Reading a minibinder interface with a Thermaceae glutaredoxin-domain protein

The starting design was a helical minibinder of 94 residues, set against a glutaredoxin domain-containing protein from Thermaceae.

Target sequence: MVRVYGIPGCGPCEIVKMFLAQKGVPFEFVNAREDEEALKKVTALAGSPTAGVVLEWEGGTEVIRGVSPASLHAWLARYRGKEA

Starting binder sequence: SEEEMAEDMLGVLARMPRSRPERERIAREMIENAEDPEELARVFEGVIDLLRERIRDGRRDGEISERELRELRELLPFVQRILRELRRHIRRHQ

A model of the two together, with the target as the first chain:
């Protein structure tokens, strides 16, 4: 279970959601436009509310800045417990 | 691997909204927010190769429906345009 914090409809956010769906990873989207604490989290970690997404799961928190296939693949390996 | 990244990106692109304005907006934001535009360009090159292979093989082998083949043929020019715009973006910021 992954929480995805971002602005609905932004490019990076949509790409991350589609990637998770493609890989069969269950997720919950937290709309930073409607949640002040979520907005603060995204802005603080990604530098801008539309420049990236925050992924939160039992293993930690990860910031995906922009669109980066390498970052998404690296995160997925950690999420599934394949990365040391 | 770059091959796996291209396959995943193809899946992502196939899931994009059918609405042309929304598709264009997501594509534009993808280019503008790319953390490593040269990496993304290489991934899109791989996506184009996969699309060409699937269209060619699907037509020859009959493995995919006429609708699926048409969807792949429509997706190819869209991805080619994204790559062209991304390369233009890279040149502008060199």

The structures and binding effects described here were all computed, and none was measured.

The binder's first helix lay across target Ile15, Met18, Phe19 and His73, with binder Asp8 forming a salt bridge to target Lys23. Its second helix hydrogen-bonded to the target backbone at Gly9, Gly11 and Val67, while its third rested against target Pro69 and Ala70. Each step mutated one binder residue in the parent, meaning the best design up to that point.

Step 1. Arg15Ser was evaluated, and the variant was predicted to bind about as strongly as the parent. Arginine in the first helix had lain against target Met18 and Ala21, whereas serine only grazed Met18. Contacts shifted elsewhere too, with binder Ile26 reaching target Met18, which may have compensated. The parent was kept.

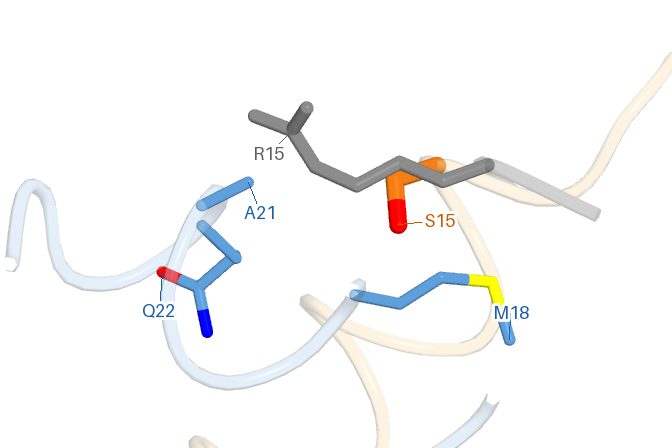
Arg15Ser near target Met18, Ala21 and Gln22, with the old side chain gray, the new one orange and target residues blue. Dashes in these pictures mark polar contacts in a single prediction; the text follows the consensus of the predictions, so the two can differ.

Step 2. With Val12Tyr, predicted binding went down. Valine in the first helix had nestled among target Ile15, Met18 and Phe19, and the tyrosine variant could not be placed reliably. A large ring with a hydroxyl group was probably too much for this hydrophobic spot. Valine stayed.

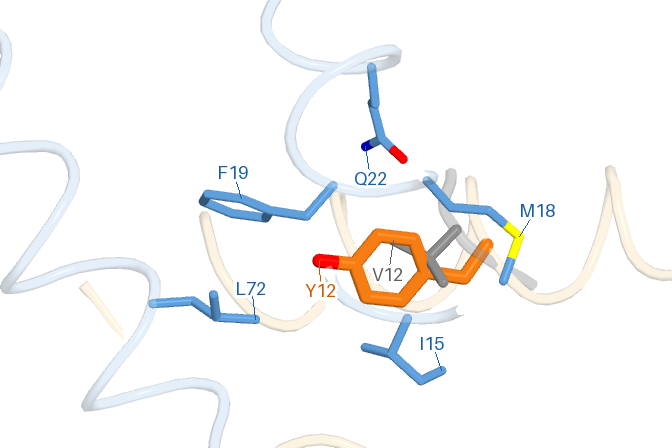
Val12Tyr with target Ile15, Met18, Phe19, Gln22 and Leu72.

Step 3. For Asp8His, the model indicated greatly impaired binding. Aspartate in the first helix had touched target Phe19 and paired with Lys23, but no dependable complex emerged with histidine. This mostly neutral ring could not replace the negative charge, a likely reason for the loss. The mutation was dropped.

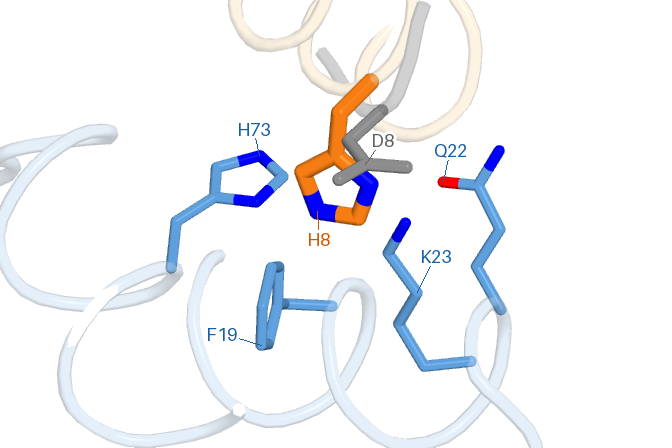
Asp8His with target Phe19, Gln22, Lys23 and His73.

Step 4. Asp8Tyr brought a large loss of predicted affinity and was also discarded. Again the binding geometry was uncertain. Both replacements pointed to the value of the salt bridge with target Lys23, although both also added bulk, so charge and size could not be separated.

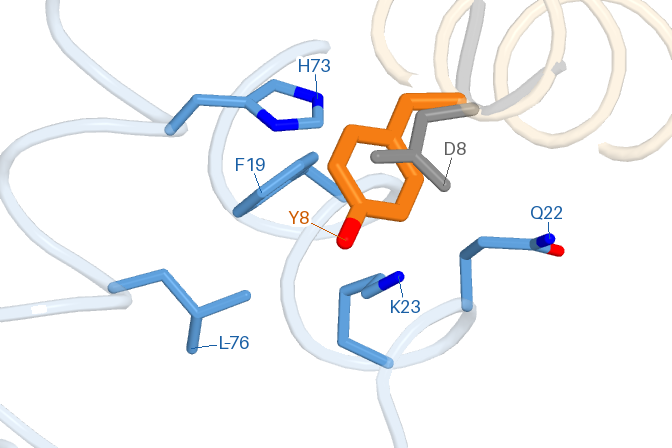
Asp8Tyr, laid onto the earlier design's pose, with target Phe19, Gln22, Lys23, His73 and Leu76.

Step 5. The Glu29Gly variant was expected to bind about as well as the parent. Glutamate in the second helix had touched target Gly11 and hydrogen-bonded to its backbone, while glycine merely brushed Gly11 and Val67. That bond apparently added little, as often happens where water can take a polar partner's place. The parent remained.

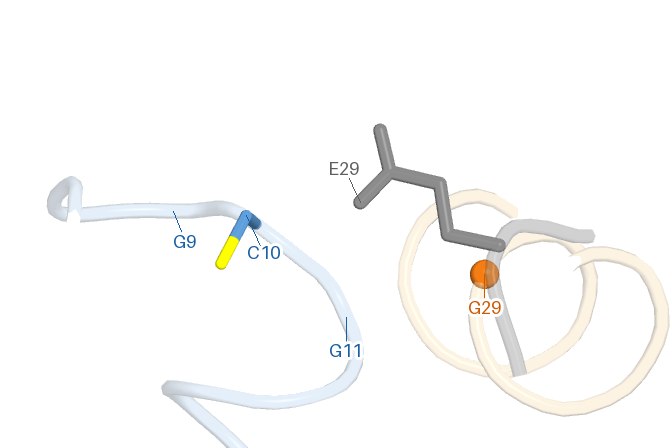
Glu29Gly beside target Gly9, Cys10 and Gly11.

Step 6. Glu39Arg lowered computed binding and was set aside. Glutamate in the third helix had met target Ala70 and hydrogen-bonded to its backbone; the arginine variant found no convincing placement. Those contacts had vanished harmlessly in step 1, so arginine's length or positive charge was the likelier problem.

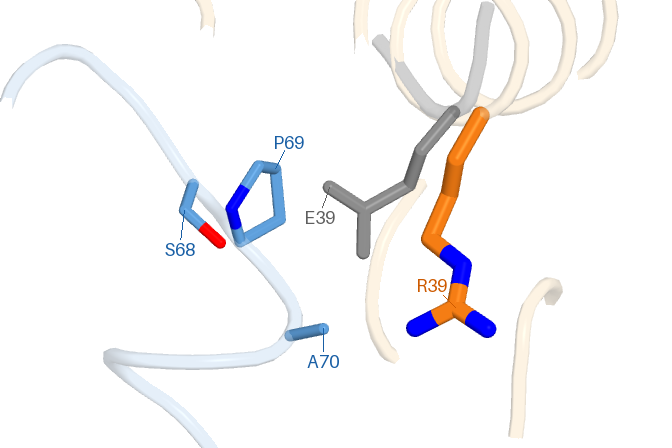
Glu39Arg beside target Ser68, Pro69 and Ala70.

Step 7. Modelling of Ala34Ile showed essentially unaltered binding. In the loop after the second helix, both side chains only skimmed target Val67, so the extra carbon found no new surface. Neighbouring binder Asn33 lost its contacts with target Pro12 and Val67 at no evident net cost. Alanine was retained.

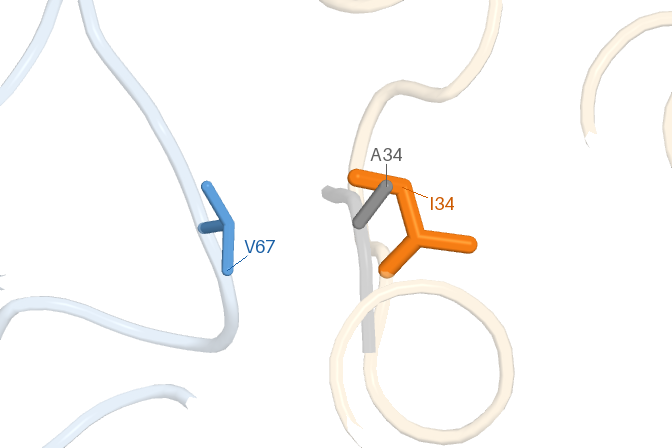
Ala34Ile next to target Val67.

Step 8. Glu35Ile left predicted affinity level with the parent's. This loop position went from glancing contacts to lying against target Arg65, Gly66 and Ser68, with a backbone hydrogen bond to Val67. Meanwhile binder Glu39 let go of target Ala70. A busier local interface thus brought no overall benefit, and the mutation was not adopted.

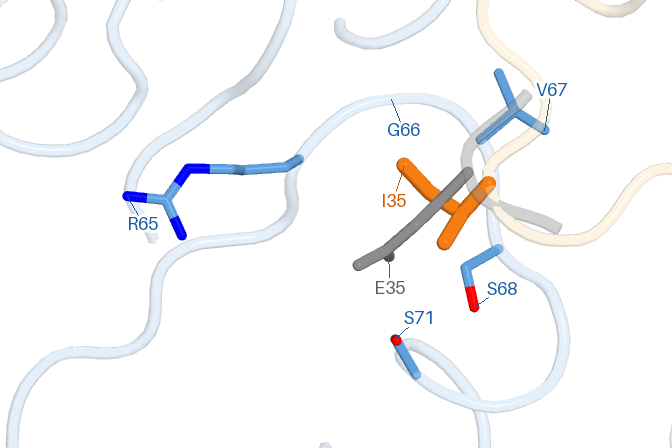
Glu35Ile with target Arg65, Gly66, Val67, Ser68 and Ser71.

Step 9. On evaluation, Glu4Tyr was predicted to bind about as tightly as the parent. Both residues, near the start of the first helix, leaned on target His73. The ring reached no additional partner, suggesting that this position was fairly indifferent to chemistry. The parent stood.

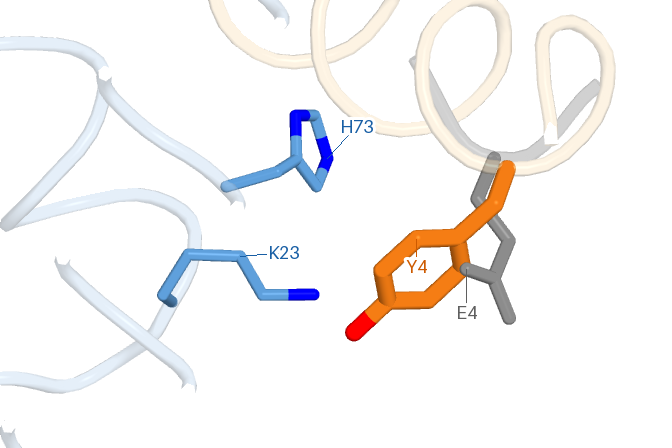
Glu4Tyr near target Lys23 and His73.

Step 10. With Arg25Lys, modelled binding stayed put, and arginine was kept. Lysine made the same hydrogen bond from the second helix to the backbone of target Gly9. Either long, positively charged donor seemed able to do this job.

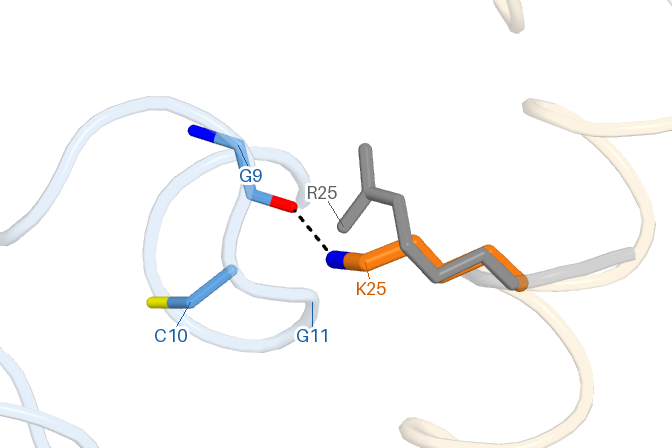
Arg25Lys beside target Gly9, Cys10 and Gly11.

Step 11. For Met5Ile, the model reported improved binding, and this variant became the parent. Isoleucine in the first helix touched the same target residues as methionine had: Pro69, Ala70 and His73. Binder Met9 gained contact with target Pro69 and binder Glu39 lost target Ala70, but both shifts had also occurred without benefit. The contacts therefore left the gain unexplained; perhaps the less flexible isoleucine gave up less freedom on binding.

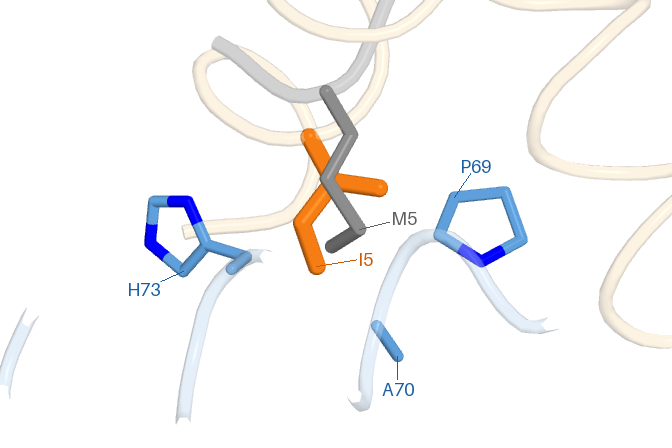
Met5Ile against target Pro69, Ala70 and His73.

Step 12. Asn33His gave about the same predicted affinity as the new parent and was not taken forward. At the end of the second helix, histidine preserved both the contact with target Pro12 and the hydrogen bond to Val67. That bond joined backbone to backbone, so it required no particular side-chain group.

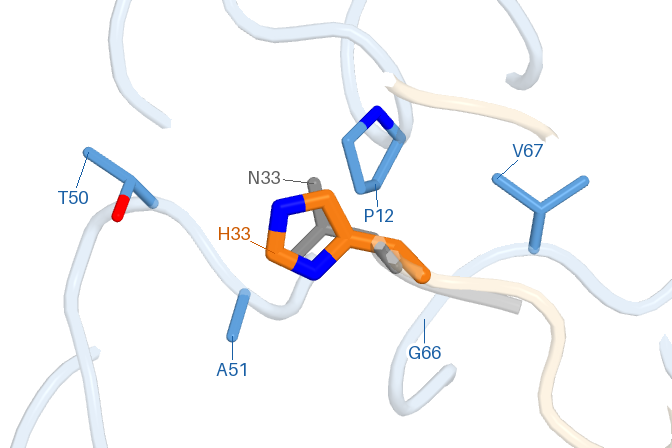
Asn33His with target Pro12, Thr50, Ala51, Gly66 and Val67.

Step 13. The Glu35Tyr variant was predicted to bind more strongly than the parent and replaced it, carrying Ile5 along. By now loop residue Glu35 already touched target Arg65 and shared a backbone hydrogen bond with Val67, and tyrosine did likewise. With no new partners to explain the gain, one possibility was that a flat aromatic ring suited the arginine better than glutamate or, on the earlier parent, isoleucine had.

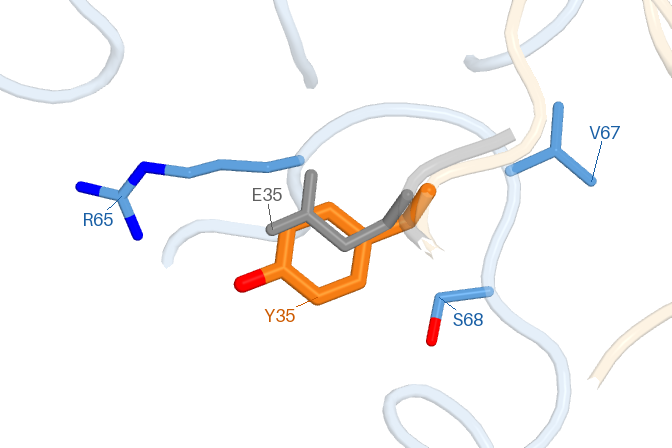
Glu35Tyr with target Arg65, Val67 and Ser68.

Step 14. Computed binding held steady with Glu66Asp. Neither residue, in the fourth helix, made lasting contact with the target, so shortening the side chain while keeping its charge had little to act on. The parent was unchanged.

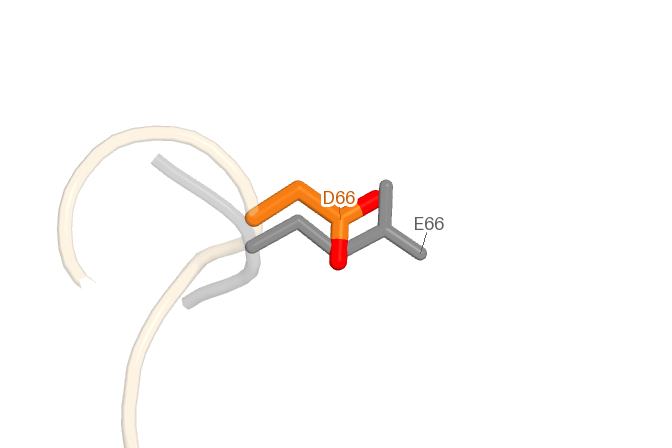
Glu66Asp, with no target residue close enough to be drawn.

Step 15. The model indicated severely impaired binding for Ala34Trp, which was rejected. Alanine had sat just within reach of target Val67, and with tryptophan the complex could not be modelled with confidence. Since isoleucine had been tolerated, the broad, rigid indole probably exceeded the room available at this loop.

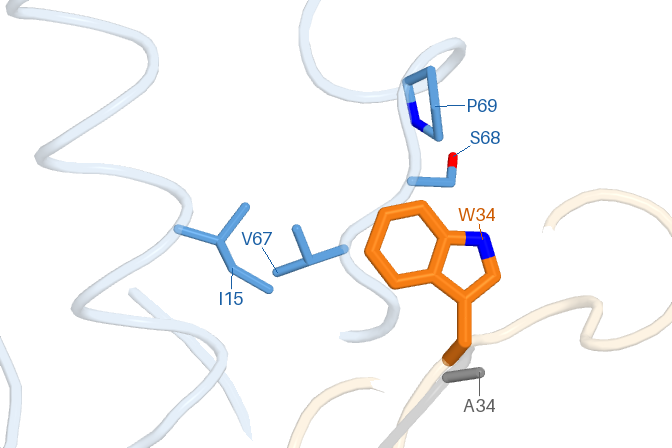
Ala34Trp with target Ile15, Val67, Ser68 and Pro69.

Step 16. Ser65Thr produced no appreciable change in predicted affinity. This binder loop position had no persistent target contact before or after, so the added methyl group had nothing to engage. Serine stayed.

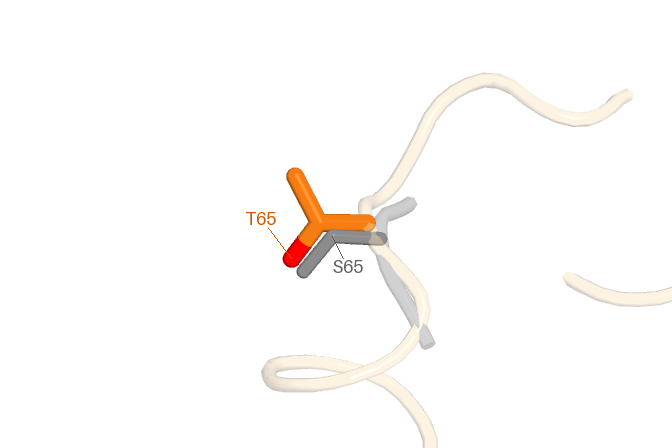
Ser65Thr, with no target residue near enough to show.

Step 17. Ala34His was expected to bind more weakly than the parent and was discarded. Like alanine, histidine scarcely reached target Val67. Elsewhere, binder Glu4 lost a hydrogen bond to target His73 and binder Arg15 regained target Met18, neither giving a clear explanation. Taken together, the variants at position 34 suggested that the loop accepted an aliphatic side chain more readily than an aromatic ring.

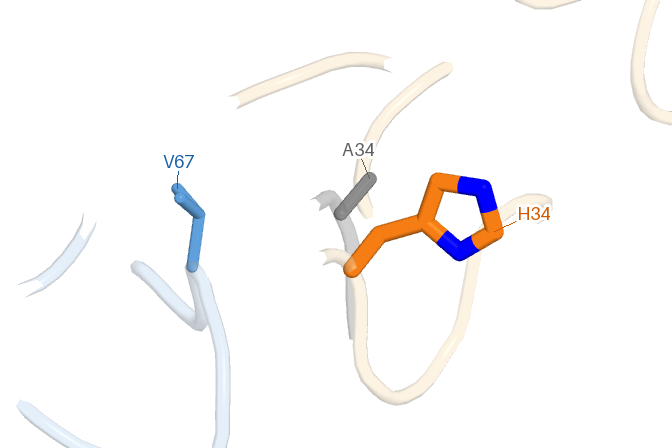
Ala34His next to target Val67.

Step 18. With Met9Trp, predicted binding rose sharply, and the variant became the parent. Methionine in the first helix had reached only target Pro69, whereas tryptophan spanned Ile15, Phe19, Pro69, Leu72 and His73. The indole plausibly filled a largely hydrophobic hollow that methionine had left underused. Binder Val12 and Arg15 also engaged target Gln22, the latter through a hydrogen bond, while binder Glu4 left target His73 and binder Ile5 left target Pro69.

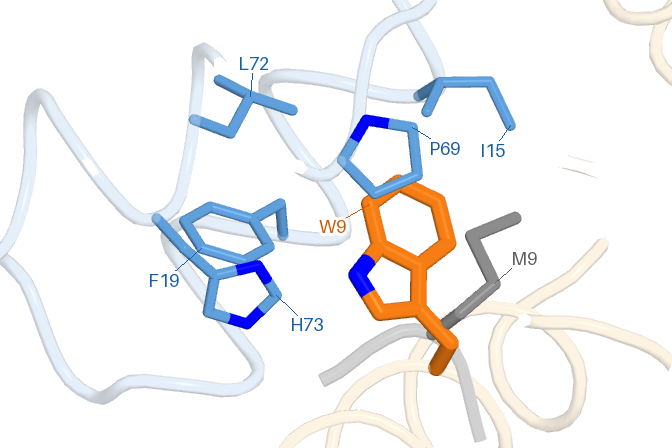
Met9Trp among target Ile15, Phe19, Pro69, Leu72 and His73.

Step 19. Modelling of Met30Ala showed impaired binding, so methionine was retained. From the second helix it had pressed against target Ile15 and Val67, which alanine hardly reached. Binder Trp9 also lost target His73. The truncation probably opened a hydrophobic gap that a new contact between binder Leu40 and target Val67 could not make up for.

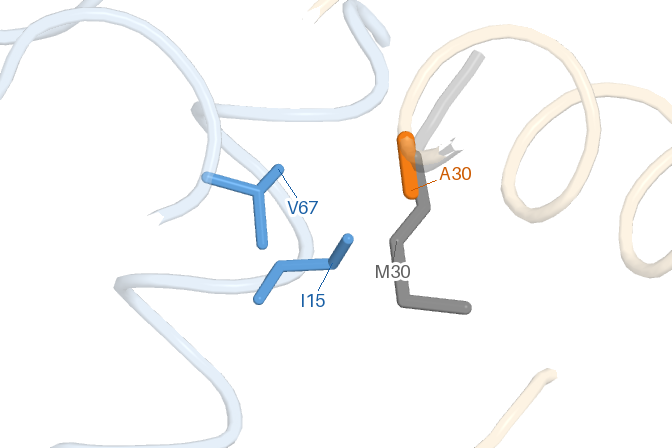
Met30Ala with target Ile15 and Val67.

The best design overall was the parent established in step 18. It combined Met5Ile, Met9Trp and Glu35Tyr, and was predicted to bind far more strongly than the starting design, with a confidently modelled interface.

Final binder sequence: SEEEIAEDWLGVLARMPRSRPERERIAREMIENAYDPEELARVFEGVIDLLRERIRDGRRDGEISERELRELRELLPFVQRILRELRRHIRRHQ

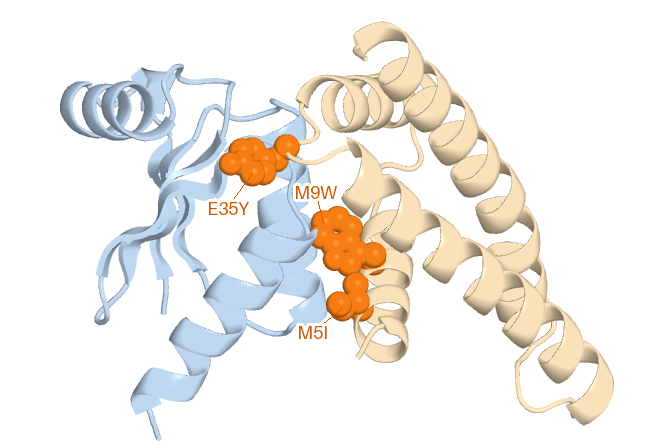
The whole final complex, with the target pale blue, the binder pale orange and side chains that differ from the start shown as orange spheres.

For this target, the predictions favored hydrophobic side chains matched in size to their sites. Foremost was tryptophan at binder position 9, covering target Ile15, Phe19, Pro69, Leu72 and His73. Around it they favored isoleucine at position 5 against target His73, compact valine at 12 against target Met18 and Phe19, and a long nonpolar residue such as methionine at 30 against target Ile15 and Val67. Completing the interface were aspartate at 8, paired with target Lys23, and tyrosine at 35, beside target Arg65 with its backbone bonded to Val67.

Binder positions 4, 15, 25, 29 and 33 tolerated the replacements tried, as did 65 and 66 away from the interface. The predictions argued against histidine or tyrosine at 8, tyrosine at 12, alanine at 30, histidine or tryptophan at 34, and arginine at 39. Aromatic rings were favored only where the target appeared to offer both room and a suitable surface.